# Shaping a minibinder against PagL

The target was the lipid A deacylase PagL from Bordetella bronchiseptica: CATAQAQPTQGGVSLHYGIGDHYQRVTLNYETPTLWSHQFGGNWGRLDLTPELGASYWWADGSRSPGHVWQASAIPMFRWWTGERFYIEAGIGATVFSSTSFADKRIGSAFQFGDHIGLGFLLTPSNRIGLRYSHFSNAGIKEPNPGLDIVQLTYTYQF

The starting design was a 68-residue minibinder: QRLSLLELFDRFLQTFATAVKEALKEVEEEDDDDDDPEKKAELLSALLAADYLEAFVEFVRLAAEQQQ

Predicted structure:
Amino acid sequence: CATAQAQPTQGGVSLHYGIGDHYQRVTLNYETPTLWSHQFGGNWGRLDLTPELGASYWWADGSRSPGHVWQASAIPMFRWWTGERFYIEAGIGATVFSSTSFADKRIGSAFQFGDHIGLGFLLTPSNRIGLRYSHFSNAGIKEPNPGLDIVQLTYTYQF
Amino acid sequence: QRLSLLELFDRFLQTFATAVKEALKEVEEEDDDDDDPEKKAELLSALLAADYLEAFVEFVRLAAEQQQ
């Protein structure tokens, strides 16, 4: 029955596959248990705060250089469950890249900020799929700051 | 547990904002002979990463305690 669709999760593990401008990304992501939750009145749904910790590997197409980079991220993610099975998410977090260059881009600093927006759907009480757009930039800490953009398909097993 | 958790999140953001200001001052106060902007960026990145992680872990820990 649908009783569990209204409950915040007790954590989860995600795989993300992303595609950008001639580069790709895979992420292994951990979601903590939801730490804060607010139920709106009037069928407006529920807002959850669910922090995420991720490790990512990026690789570039063709002769672009450097051809790969690793990344670690920590994101306080807000999810608005507008109904029992659908959510919209947004978060701003921090990330560290293993290099300051990737895919013919000099990204300026290893430390960067990530802006994330997405949506998702609960297939079963434990399985979610989603689509997430992320933009990583150093916010002007150092030039150049071209940023990295990526669109990702996400799958989460939630506890 | 709703507004107090938002207060914790606000304090997390303010703590990190303060850490950013201190890290920027520390980088500017480093030996500035050599004029090596890549070394300054590396130092700043290391300081911000450490400060962010510390603030983030503390926030998660305190928020989890509010659940109990």

The site lay mostly on PagL's strands, a largely hydrophobic surface including Leu35, Trp36, Leu49, Pro51, Ala74, Pro76, Phe78, Ala94 and Phe111, with Ala110 and Lys142 in loops. All structures and outcomes here were computed by a model, and none was measured experimentally. The starting design, which the model could not place confidently on PagL, was the first reference, meaning the best design so far.

Step 1. R2F and Q67I together were probably a change for the worse, by the model. One altered a loop near the binder's start and the other its second helix. Neither version had a reliable placement, so contacts could not explain the result, and the reference stayed.

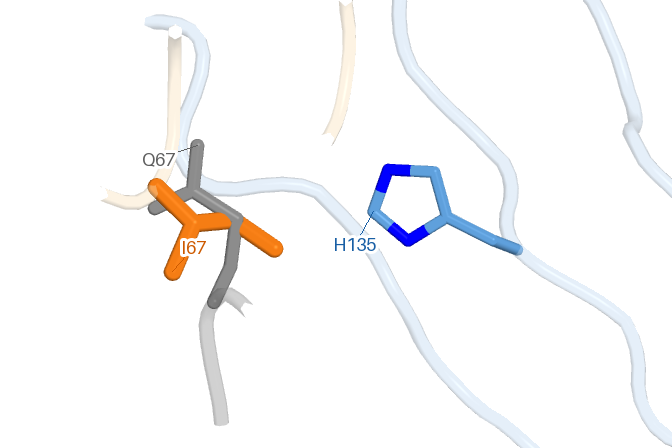
Q67I near target His135, with the old binder overlaid on the new pose, the old side chain gray, the new one orange and the target residue blue. Only one of the repeated predictions is pictured each time, with dashes for its possible hydrogen bonds; the text goes by what most predictions agree on, which may be fewer bonds.

Step 2. The predicted effect of L6F, A41G, S45D and V60L was probably negative. These substitutions spanned both helices and left the binder's position uncertain, with no contacts to interpret. The set was dropped.

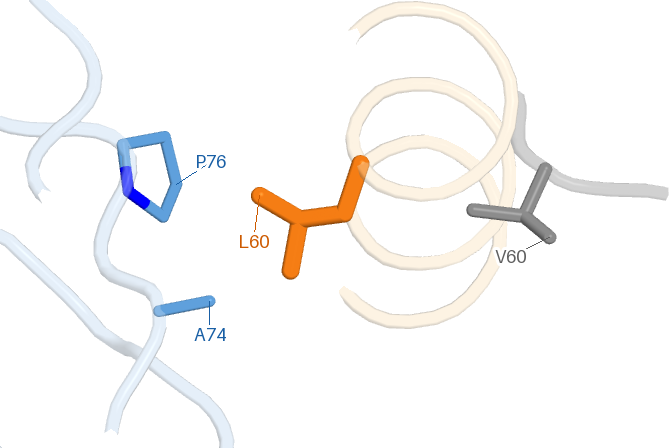
V60L with target Ala74 and Pro76, the binders overlaid.

Step 3. R2K with L5I was predicted to boost binding. The binder now took a defined position, with its Ile5, in the first helix, against target Trp36 and Phe78, while its Lys2 made no consistent contact. Branched isoleucine may have suited that aromatic patch, although neither substitution was tested alone. This became the reference.

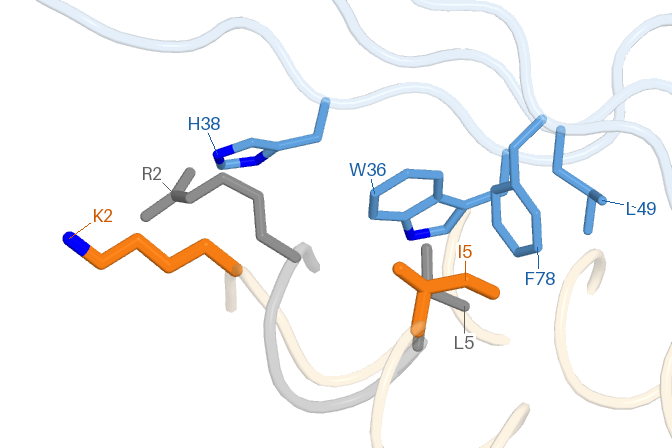
L5I and R2K with target Trp36, His38, Leu49 and Phe78, the binders overlaid.

Step 4. Y52W was expected to hurt badly, and was discarded. In the reference, Tyr52 on the binder's second helix lay against target Ala74, Gly93, Ala94 and Phe111, hydrogen bonding to the backbone of both alanines. With tryptophan, which is bulkier and lacks the hydroxyl, the placement became unreliable.

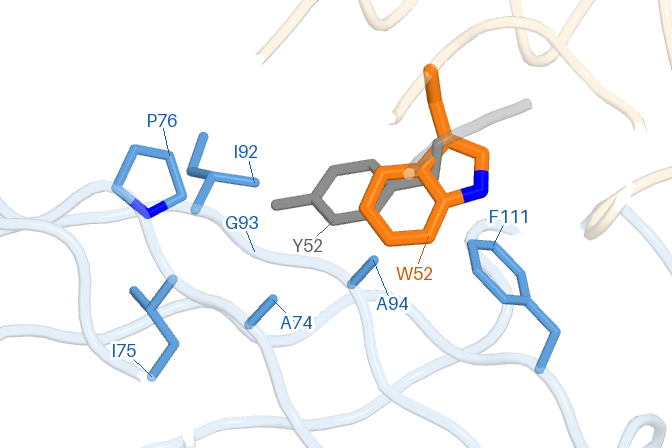
Y52W among target Ala74, Gly93, Ala94 and Phe111.

Step 5. I5W and S45W made the design far less likely to bind, by the model. Binder Ile5 had met target Trp36 and Phe78, and binder Ser45 had hydrogen bonded to the backbone of target Ala110 and Phe111. No clear pose survived, perhaps because one or both large rings crowded the interface. The reference stood.

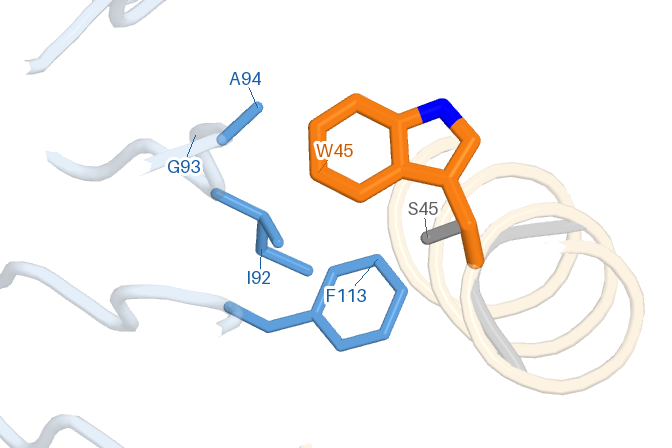
S45W with target Ile92, Gly93, Ala94 and Phe113, the binders overlaid.

Step 6. Y52V was predicted to be highly damaging, and was rejected. The model lost confidence in where the binder sat. Valine is short and nonpolar, so it presumably could neither fill the tyrosine's space nor replace its bonds to target Ala74 and Ala94.

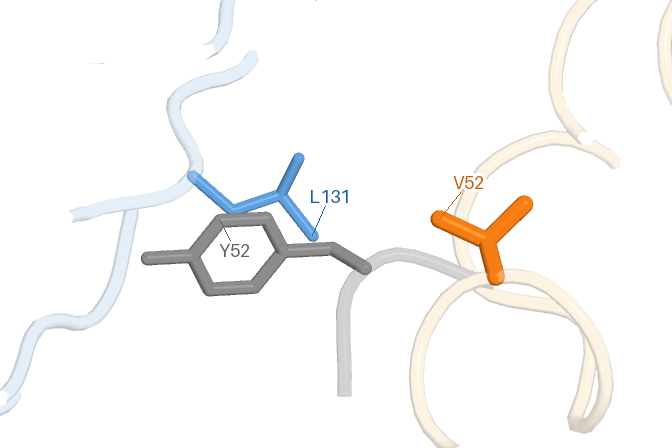
Y52V with target Leu131, the binders overlaid.

Step 7. Pairing F9W with Y52M had a strongly negative predicted effect. Binder Phe9 had rested on target Phe78, but the variant had no dependable pose. Methionine could not reproduce the tyrosine's hydrogen bonds, though the larger ring at position 9 may also have contributed. Neither was kept.

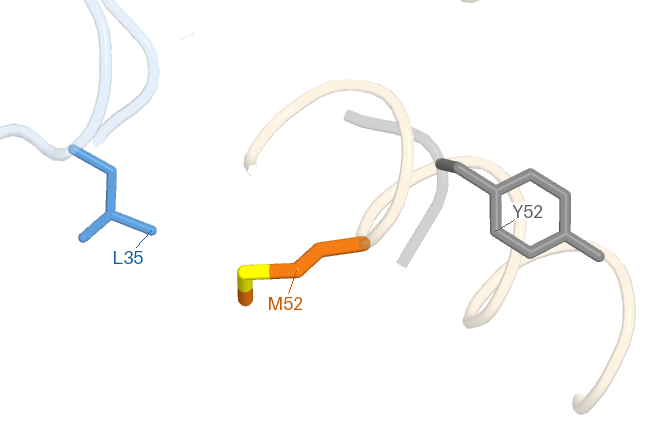
Y52M with target Leu35, the binders overlaid.

Step 8. A49I and V60L were predicted to diminish binding, leaving the reference unchanged. Binder Ala49 had only grazed target Val96 and Phe111, while binder Val60 touched target Leu35 and Pro51. Both replacements added hydrophobic bulk, yet the placement became uncertain, suggesting that at least one had an unsuitable shape.

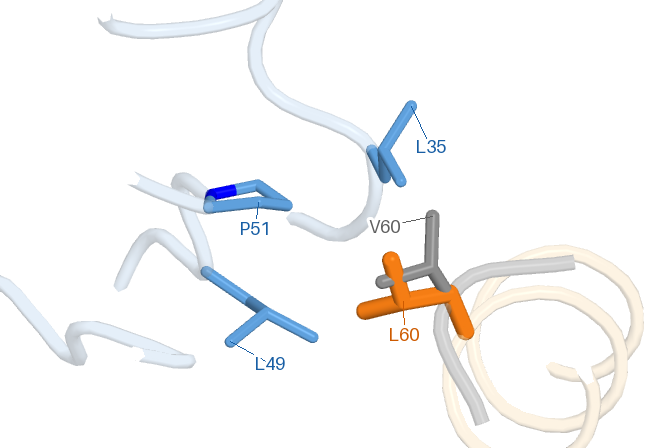
V60L beside target Leu35, Leu49 and Pro51.

Step 9. Y52F was expected to hurt severely, and was set aside. Phenylalanine retained the ring and removed only the hydroxyl, but the defined pose still vanished. This was the clearest sign that the hydrogen bonds to target Ala74 and Ala94 mattered, probably by fixing the ring's position on an otherwise greasy surface.

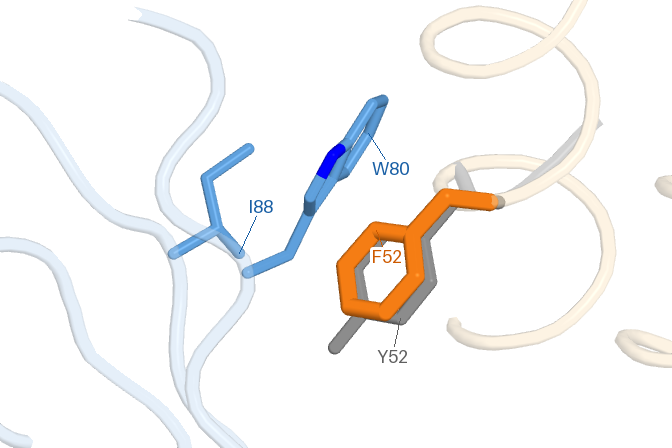
Y52F with target Trp80 and Ile88, the binders overlaid.

Step 10. With F56L and Q67V, predicted binding fell sharply. Binder Phe56 had covered target Pro51, Ala74, Ile75 and Pro76. Binder Gln67 had touched target Leu35 and Trp36 and hydrogen bonded to the Ser37 backbone. Losing either the ring or the amide could explain the unsettled placement that followed, and the pair was dropped.

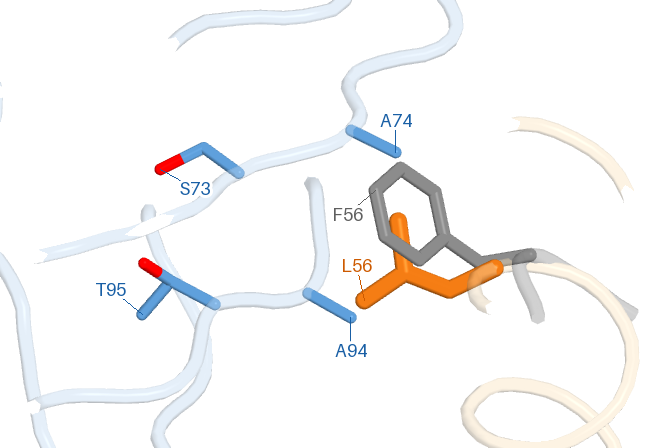
F56L with target Ser73, Ala74, Ala94 and Thr95, the binders overlaid.

Step 11. S45D alone was predicted to be highly advantageous. Like serine, the binder's aspartate hydrogen bonded to the backbone of target Ala110 and Phe111, but it also nestled against both residues. A carboxylate accepts hydrogen bonds well from backbone amides, which may explain the gain despite a lost contact between binder Ala41 and target Lys142. Step 2 had included S45D, but with other substitutions and an earlier reference. This time it was carried forward.

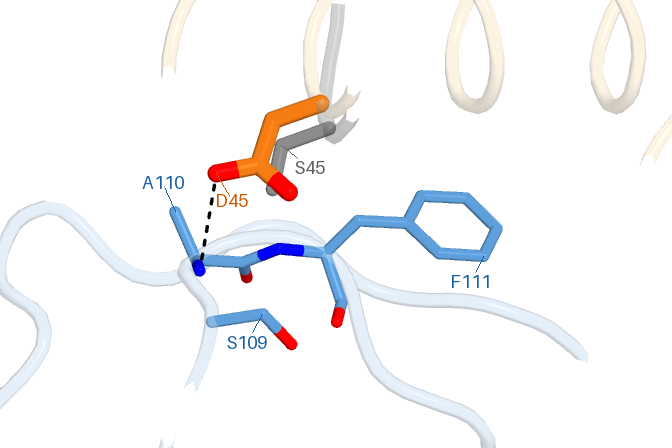
S45D beside target Ser109, Ala110 and Phe111.

Step 12. L3P, A41D, V60F and A64R were together expected to help, and all entered the reference. Binder Asp41 formed a salt bridge with target Lys142, which alanine had only brushed. Phe60 kept valine's contacts with target Leu35 and Pro51 and extended to Leu49, Thr50 and Pro76. Binder Arg64 leaned more fully on target Leu35, while Pro3 made no lasting contact. Elsewhere, binder Ile5 reached target Leu49, and binder Gln66 hydrogen bonded to target Trp36. The charge pair and broader ring were plausible contributors, but neither was isolated.

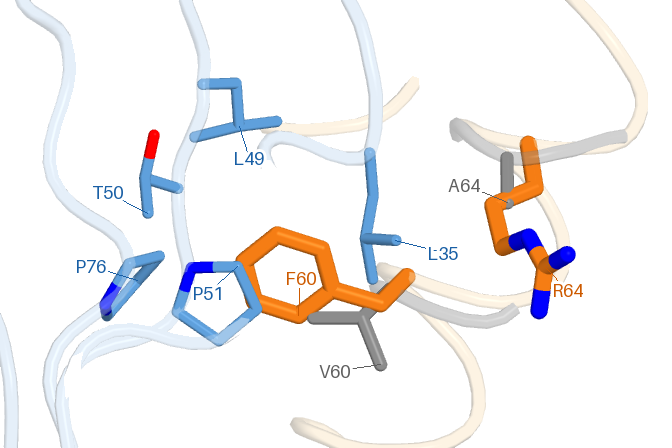
V60F and A64R with target Leu35, Leu49, Thr50, Pro51 and Pro76.

Step 13. F59I left the design much less likely to bind, by the model, and was not adopted. Binder Phe59 had lain against target Leu49 and Pro76. Isoleucine gave no trustworthy pose, possibly because it lacked the ring's reach and flat face.

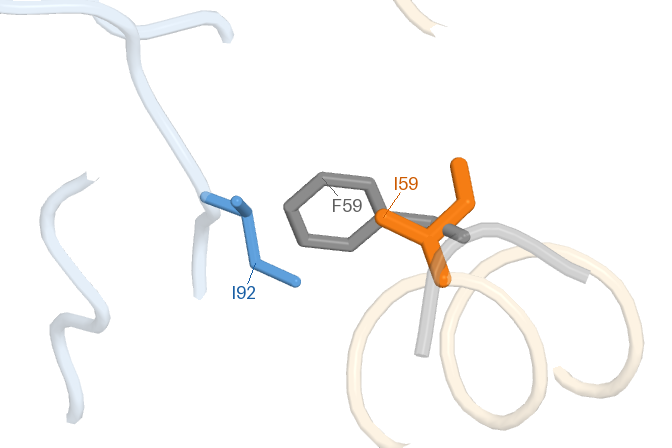
F59I with target Ile92, the binders overlaid.

Step 14. For T15N, L24K, Y52W and F60L, the predicted effect was strongly negative. Binder Thr15 had made no stable contact and Leu24 had only skimmed target Ile141, whereas Tyr52 and Phe60 were well engaged. Y52W had erased the pose by itself in step 4 and may have done so again here. The reference held.

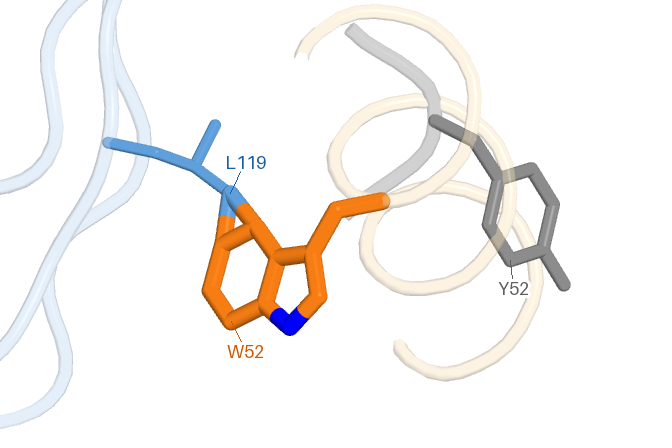
Y52W with target Leu119, the binders overlaid.

Step 15. L48I, A49L, F56W and R64I were predicted to diminish binding greatly, and were discarded. Binder Leu48 and Ala49 had both met target Phe111, Phe56 had covered the patch around target Pro51 and Pro76, and Arg64 had touched target Leu35. The model could no longer place the binder reliably. Crowding was a possible cause, but no single substitution could be blamed.

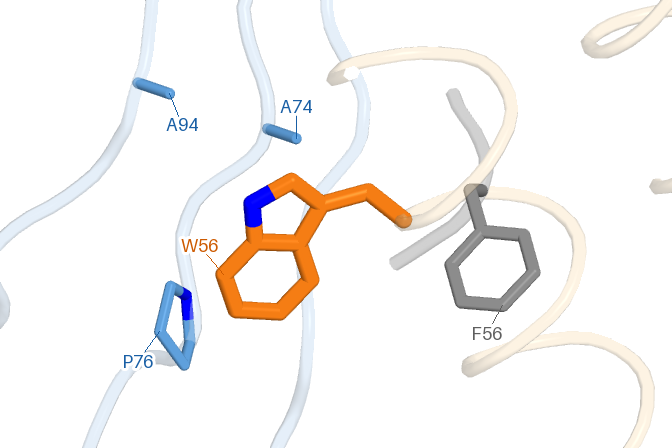
F56W with target Ala74, Pro76 and Ala94, the binders overlaid.

The best design came from step 12 and carried R2K, L3P, L5I, A41D, S45D, V60F and A64R. It had a confidently modelled interface and was predicted to be far more likely to bind than the start.

Its sequence was: QKPSILELFDRFLQTFATAVKEALKEVEEEDDDDDDPEKKDELLDALLAADYLEAFVEFFRLAREQQQ

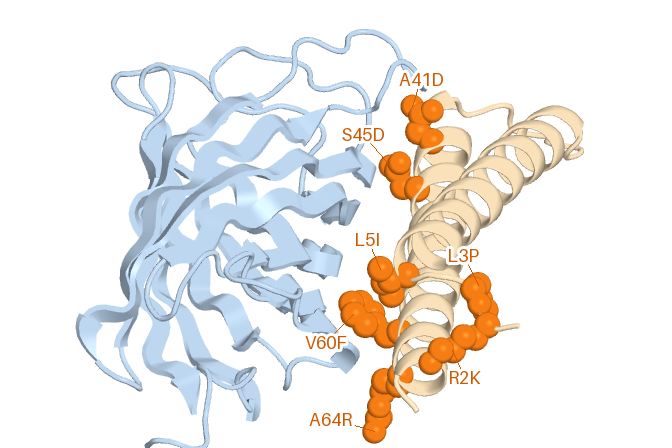
The whole final complex, with PagL pale blue, the binder pale orange and side chains that differ from the start as orange spheres.

The predictions favored a hydrophobic helical face with polar anchors to PagL's backbone. The best-supported anchors were binder Tyr52, with its hydroxyl at target Ala74 and Ala94, and binder Asp45, at target Ala110 and Phe111. Phenylalanines at binder positions 56, 59 and 60 covered the surface around target Pro51 and Pro76, although only position 59 was tested alone. Grouped substitutions also supported isoleucine at position 5, near target Trp36 and Phe78, and an acid at position 41, facing target Lys142.

The changes to avoid, by the model, were replacing Tyr52, even with phenylalanine, and trading Phe59's ring for isoleucine. Combinations that put tryptophan at binder positions 5, 9, 45 or 56, or enlarged Ala49, also fared poorly, so extra hydrophobic bulk was no dependable route to stronger predicted binding.